Student: A phenylalanine on one helix of the penicillinase repressor from Planctomycetota sits at the heart of this site, ringed by side chains from a three-helix minibinder.

The target is: MRSDLSRRERQIMEVIYQLGEPTANEIVAAMPDPLANATVRTQLRTLESKGVVKHRREGKQFVYFPAVPRKNAAVKAFRKVLEIFFGGSVEDALATHLADPKTKLSDDQVKRLRQLLKEHQTRGGK

The starting binder is: SSKAIVRYFISELRKNGFDVEEEDFDLDSLPPDDPNGAIILMLEILVRITPSDELDKIMSMVAEKL

Predicted structure:
Amino acid sequence: MRSDLSRRERQIMEVIYQLGEPTANEIVAAMPDPLANATVRTQLRTLESKGVVKHRREGKQFVYFPAVPRKNAAVKAFRKVLEIFFGGSVEDALATHLADPKTKLSDDQVKRLRQLLKEHQTRGGK
Amino acid sequence: SSKAIVRYFISELRKNGFDVEEEDFDLDSLPPDDPNGAIILMLEILVRITPSDELDKIMSMVAEKL
Repeated sequence: MRSDLSRRERQIMEVIYQLGEPTANEIVAAMPDPLANATVRTQLRTLESKGVVKHRREGKQFVYFPAVPRKNAAVKAFRKVLEIFFGGSVEDALATHLADPKTKLSDDQVKRLRQLLKEHQTRGGK
Repeated sequence: SSKAIVRYFISELRKNGFDVEEEDFDLDSLPPDDPNGAIILMLEILVRITPSDELDKIMSMVAEKL
């Protein structure tokens, strides 16, 4: 059960996502505001204790990476919300709320869903 | 309420290191009891923030249901 991340912790996560698997020194160098190396290392330990970041040794230094790949982390959050609030798997929630004839989507909602599908297909083609 | 569902989703994204804010999205346009609208807005957020193989699976299920 993860705590909310502080603004600084989120900044560090964005740097990790941008760089891939940076060292602590690379994170320090990429931060939008200057931070002492010791401060970054303390926050990395906190992120690790929260289960958001892992490390492995690469050569003489540790590299840091997200515990869940960024692209999977967003979908995982969506699945969790559907389980909590819609009482089932993603497949069941979508079938119940988007495809069930008893659950009418408005014309605007259908149009918006079709737009999202088109946008996703266009991005997937790159 | 529908807003509360989307608010929770944004909070979960922030816990996972995504730099998203409620103010980035039009939560106020959601009717109070519109679970379909909440699902659609969450899908919009997903499409905007990242493509992924897992999102491909979800969007394929949406396409099959339409």

How are mutations judged?

Tutor: Structures and binding changes alike come from computational prediction, not laboratory measurement. Each trial mutates the parent, the best design so far, and is compared with it. Your phenylalanine is target Phe78.

Student: Is binding gained or reduced with A38V?

Tutor: Gained, by prediction, so this becomes the parent. Ala38, in the binder's second helix, has no steady contact, whereas valine reaches target Phe86. Its extra methyl groups probably help cover that ring.

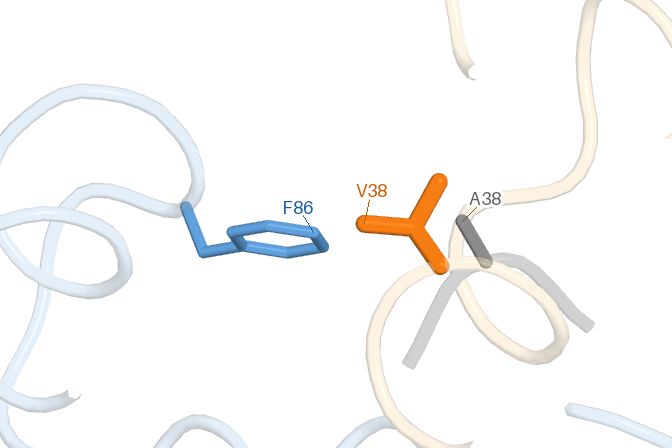
A38V beside target Phe86, with the old side chain gray, the new one orange and the target blue. Here and below, any dashes link polar atoms that lie close in one sampled model; the text follows the consensus of the predictions, so the two can differ.

Student: Would L66Y make it bind any differently from the parent?

Tutor: Yes, more weakly in the model. The binder's terminal leucine rests on target Leu113. Tyrosine adds target Leu98, Leu105 and Val110, plus a backbone hydrogen bond, but binder Val62 and Lys65 each lose a contact. The ring may unsettle its neighbours.

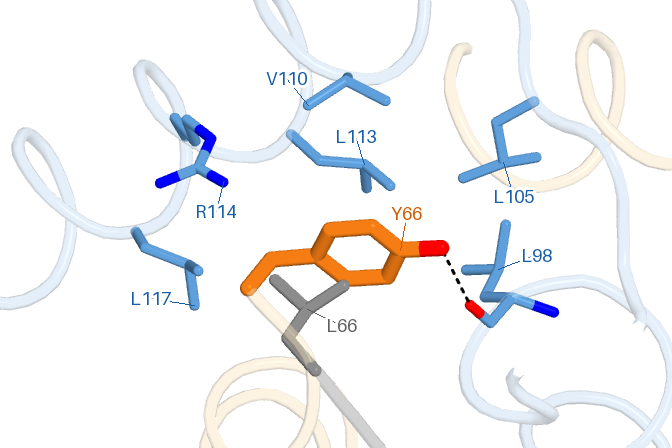
L66Y among target Leu98, Leu105, Val110 and Leu113.

Student: Could V47K with L66A weaken the interaction?

Tutor: Yes, that is the prediction. Binder Lys47 lies against target Leu116 and Glu119 but loses valine's backbone hydrogen bond to target Arg123. Binder Ala66 is too short for target Leu113. Either loss could be responsible.

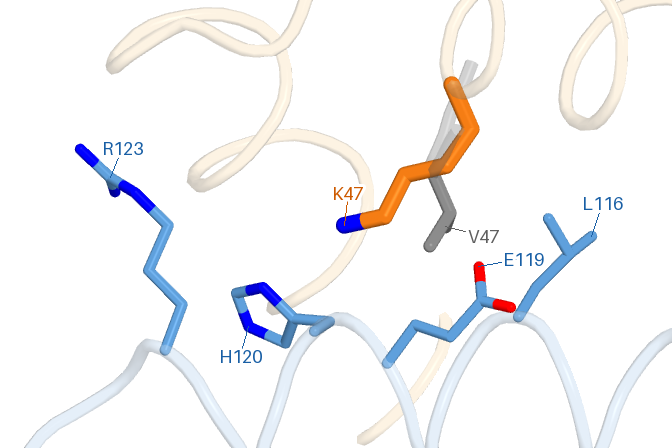
V47K near target Leu116, Glu119 and Arg123.

Student: Does I39Y with V62Y favour binding or disfavour it?

Tutor: It strongly disfavours predicted binding. Binder position 39 trades target Phe86 for Leu82 and Leu94, while position 62 trades target Leu117 for Leu94. Two large rings converging on one leucine may crowd a space suited to branched aliphatic groups.

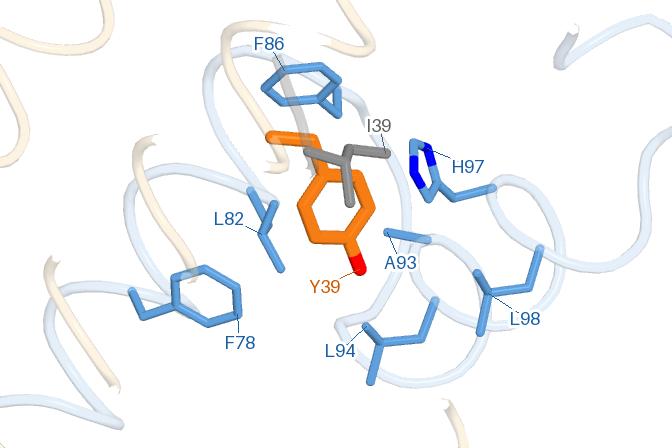
I39Y among target Leu82, Phe86, Leu94 and His97.

Student: Is binding gained or reduced with N36A and S52D?

Tutor: Neither; computed binding is about unchanged, and the parent stays. Binder Asn36 hydrogen-bonds to target His97 and the Thr103 backbone, while alanine only grazes that area. Binder Asp52 meets target Lys71, where serine had little contact. Those bonds may be dispensable, or the mutations may offset each other.

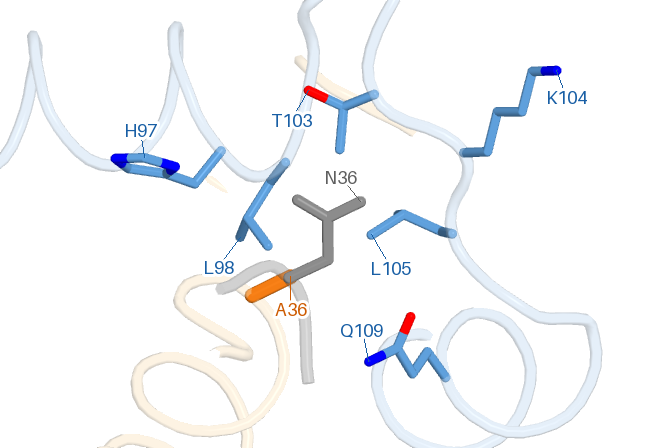
N36A near target His97, Thr103 and Leu105.

Student: Would D56N change how it binds?

Tutor: No, modelled binding is essentially the same, so it isn't kept. Both aspartate and asparagine hydrogen-bond from the binder's third helix to target His120, suggesting that the negative charge is unnecessary.

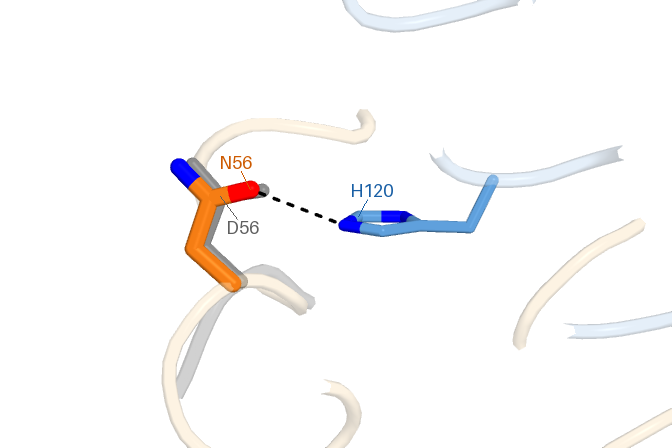
D56N beside target His120.

Student: Could P51N with S52D weaken the interaction?

Tutor: Unlikely; it is expected to stay similar, and the parent stands. In this binder loop, Pro51 only brushes target Arg123, while asparagine hydrogen-bonds to target His120. Position 52 stays loosely engaged. An exposed hydrogen bond may gain little over bonding with water.

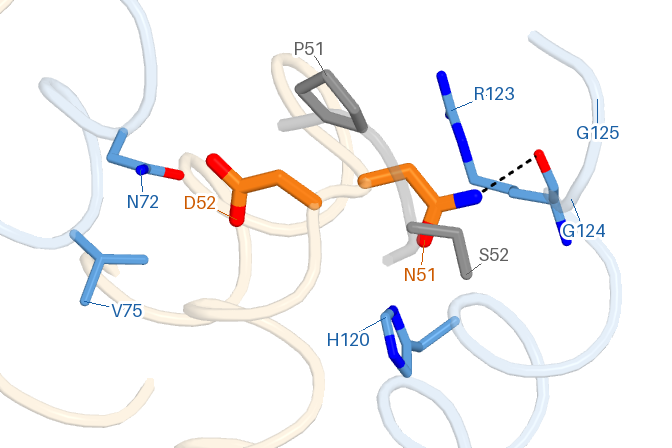
P51N and S52D near target Asn72, Val75, His120 and Arg123, with the old binder laid onto the new pose.

Student: Does N36S with P51D favour binding or disfavour it?

Tutor: Favours it, the prediction says, and both join Val38 in the parent. Binder Ser36 replaces asparagine's several contacts with a hydrogen bond to the backbone of target His97, and binder Ile39 gains target Ala93. Binder Asp51, like proline, only skims target Arg123, though their opposite charges may help. Neither mutation can be credited alone.

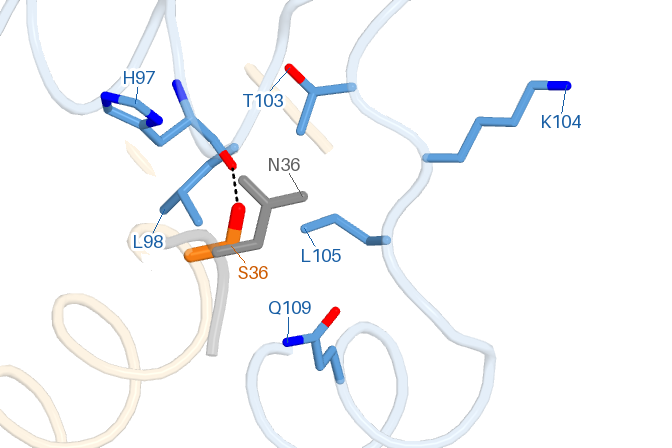
N36S near target His97, Thr103 and Leu105.

Student: Is binding gained or reduced with L46V?

Tutor: Reduced, as modelled. Binder Leu46, in the second helix, spans target Ala74 and Phe78, whereas valine keeps only Phe78. Both are hydrophobic, so leucine's longer reach seems to matter.

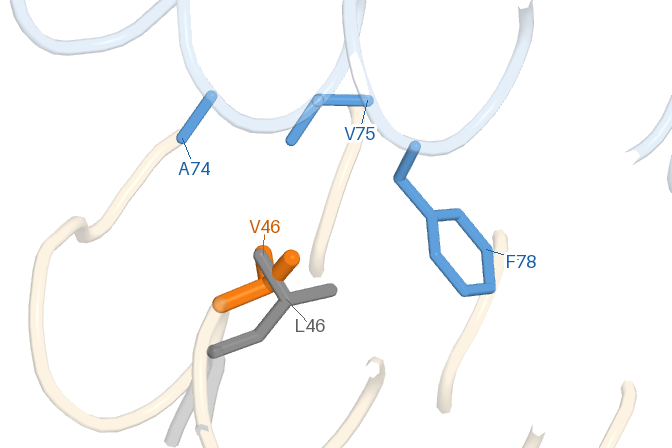
L46V beside target Ala74, Val75 and Phe78.

Student: Would L43Y with M59L bind any differently from the parent?

Tutor: Yes, far more weakly by prediction, and the binder shifts position. Binder Leu43 touches target Phe78, but tyrosine meets Leu113 instead. Binder Met59 covers target Leu116, Leu117 and His120, while leucine scarcely reaches His120. Disrupting two hydrophobic patches together probably explains the drop.

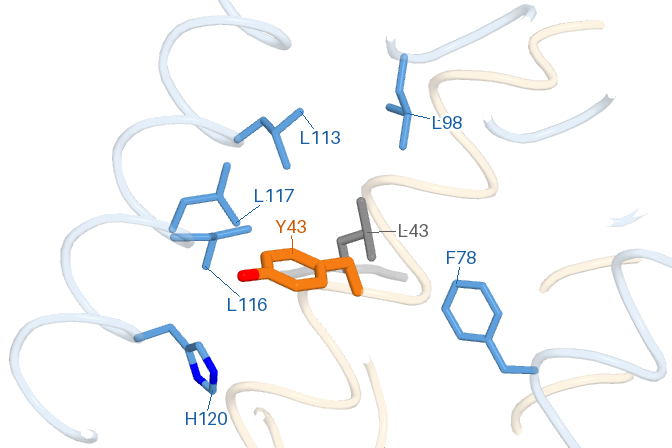
L43Y among target Phe78, Leu98 and Leu113.

Student: Could S36Q with E54L weaken the interaction?

Tutor: Yes, it is predicted to. Binder Gln36 leans on target Thr103 and Leu105, losing serine's bond to the His97 backbone. Binder Leu54 still touches target Asn72 and Val75 but cannot form glutamate's salt bridge with Arg79. Either polar loss may contribute.

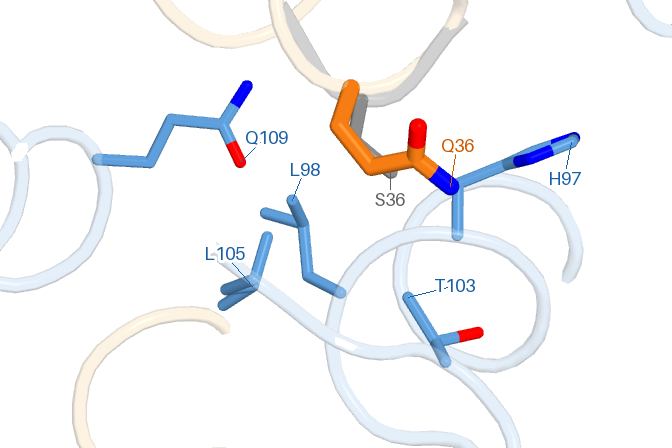
S36Q near target His97, Thr103 and Leu105.

Student: Does Y8M with E54M favour binding or disfavour it?

Tutor: Disfavours it, in the model. Tyr8, in the binder's first helix, covers target Val81, Ile84 and Phe85; methionine retains only Phe85. Binder Met54 adds target Lys76 but forfeits the Arg79 salt bridge. The two effects can't be separated here.

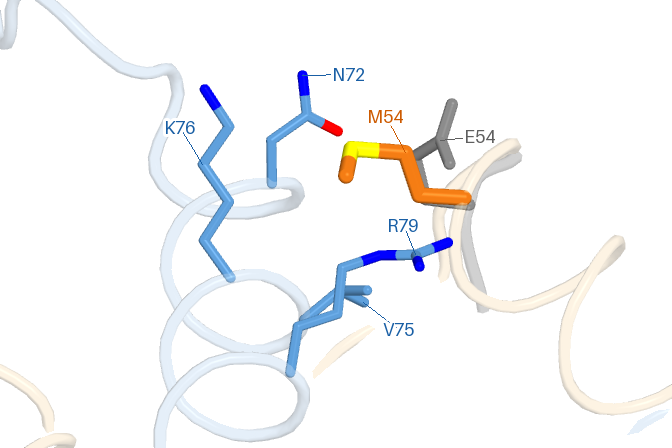
E54M near target Asn72, Val75, Lys76 and Arg79.

Student: Is binding gained or reduced with E12D and L43P?

Tutor: Greatly reduced, by prediction, and the binder sits differently. Binder Asp12 preserves glutamate's salt bridge with target Lys80, but binder Pro43 nearly loses leucine's contact with target Phe78. Proline also lacks the backbone hydrogen a mid-helix residue needs, making it the likelier, though unproven, cause.

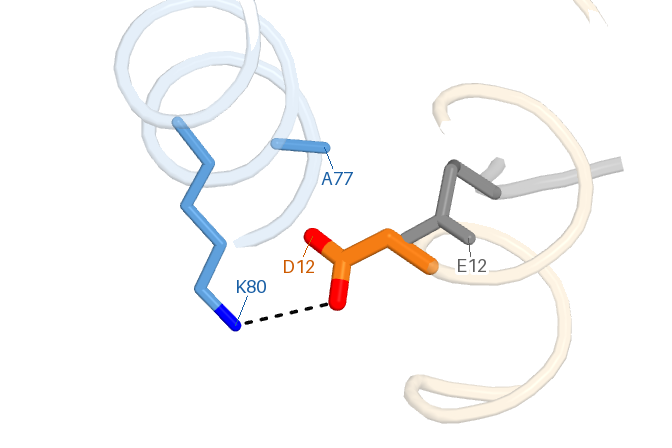
E12D beside target Ala77 and Lys80.

Student: Would L13P with P35E change how it binds?

Tutor: Yes, it is expected to bind much more weakly. Binder position 13 moves from target Ala74 to Phe78, and neighbouring Glu12 loses its salt bridge, perhaps because proline distorts the first helix. Binder Glu35 keeps target His97 but loses Phe86, which the original proline touches from the start of the second helix.

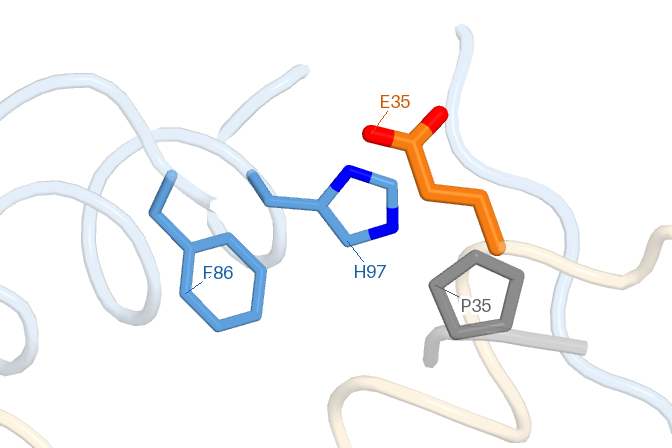
P35E beside target Phe86 and His97.

Student: Could K15R with L46F weaken the interaction?

Tutor: Yes, the prediction is weaker. Binder Arg15 swaps lysine's salt bridge with target Asp4 for a hydrogen bond to the Ser3 backbone. Binder Phe46 adds target Val75 to leucine's contacts, yet binder Val47 and Ile49 lose packing. The ring may be too bulky, or the salt bridge may matter.

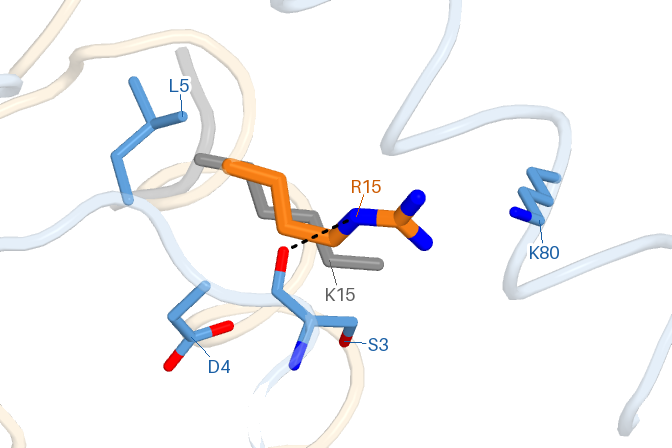
K15R near target Ser3, Asp4 and Lys80.

Student: Does M42N with E44A favour binding or disfavour it?

Tutor: It disfavours computed binding. Binder Met42 lies across target Phe78 and Val81, while the shorter, polar asparagine reaches only Phe78. Binder Ala44 retains target Leu116 but loses glutamate's salt bridge with Arg112. Both changes plausibly cost something.

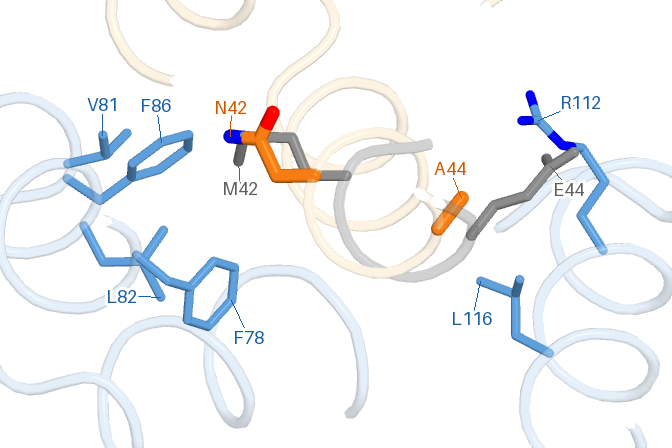
M42N and E44A near target Phe78, Val81, Arg112 and Leu116.

Student: Is binding gained or reduced with Y8D?

Tutor: Reduced, in the prediction. Aspartate keeps target Phe85 but gives up tyrosine's contacts with Val81 and Ile84, and new salt bridges to target Arg10 elsewhere don't compensate. Methionine loses the same contacts, so this nonpolar patch appears to prefer a broad ring.

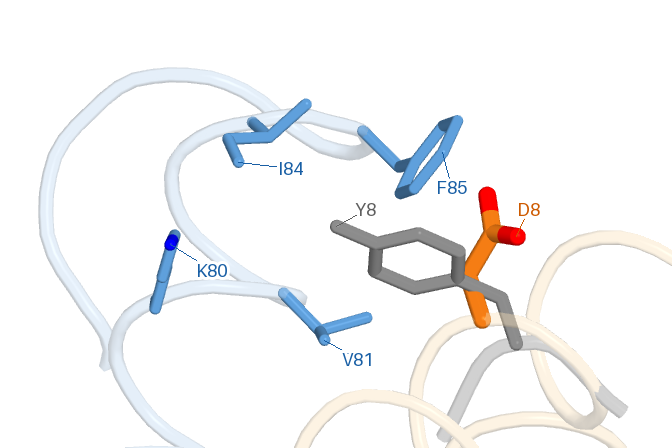
Y8D beside target Val81, Ile84 and Phe85.

Student: Which design is best overall?

Tutor: The one carrying A38V, N36S and P51D. It is predicted to bind better than the start, with a confidently modelled interface.

Its sequence is: SSKAIVRYFISELRKNGFDVEEEDFDLDSLPPDDPSGVIILMLEILVRITDSDELDKIMSMVAEKL

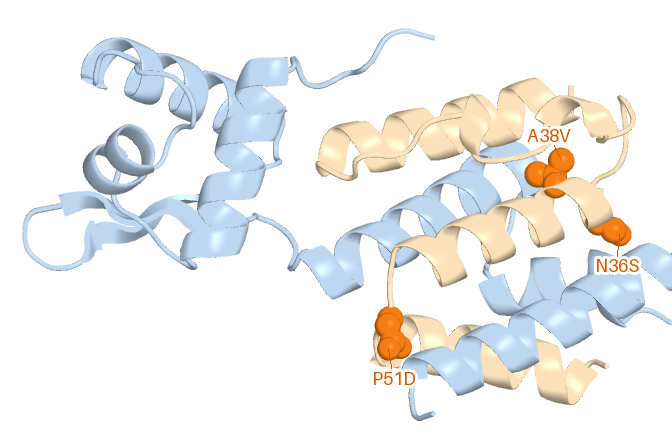
The whole final complex, with the target pale blue, the binder pale orange and the side chains changed by N36S, A38V and P51D as orange spheres.

Student: What does this target want from a binder?

Tutor: The predictions favour a closely fitted hydrophobic core. Binder Met42, Leu43 and Leu46 surround target Phe78, and binder Pro35, Val38 and Ile39 cover target Phe86, with valine the only gain traced to a single mutation. On either side, the binder appears to need an aromatic ring at position 8 and a long, flexible nonpolar chain at 59.

Around that core, they favour a small hydrogen-bonding serine at binder position 36 together with aspartate at 51, and keeping binder Glu44 and Glu54 opposite target Arg112 and Arg79, although this evidence comes from paired mutations. Position 56 accepts either aspartate or asparagine.

They argue against shortening core side chains or making them polar, placing prolines within helices, and introducing aromatic rings at binder positions 39, 43, 46, 62 or 66, even where a ring adds contacts.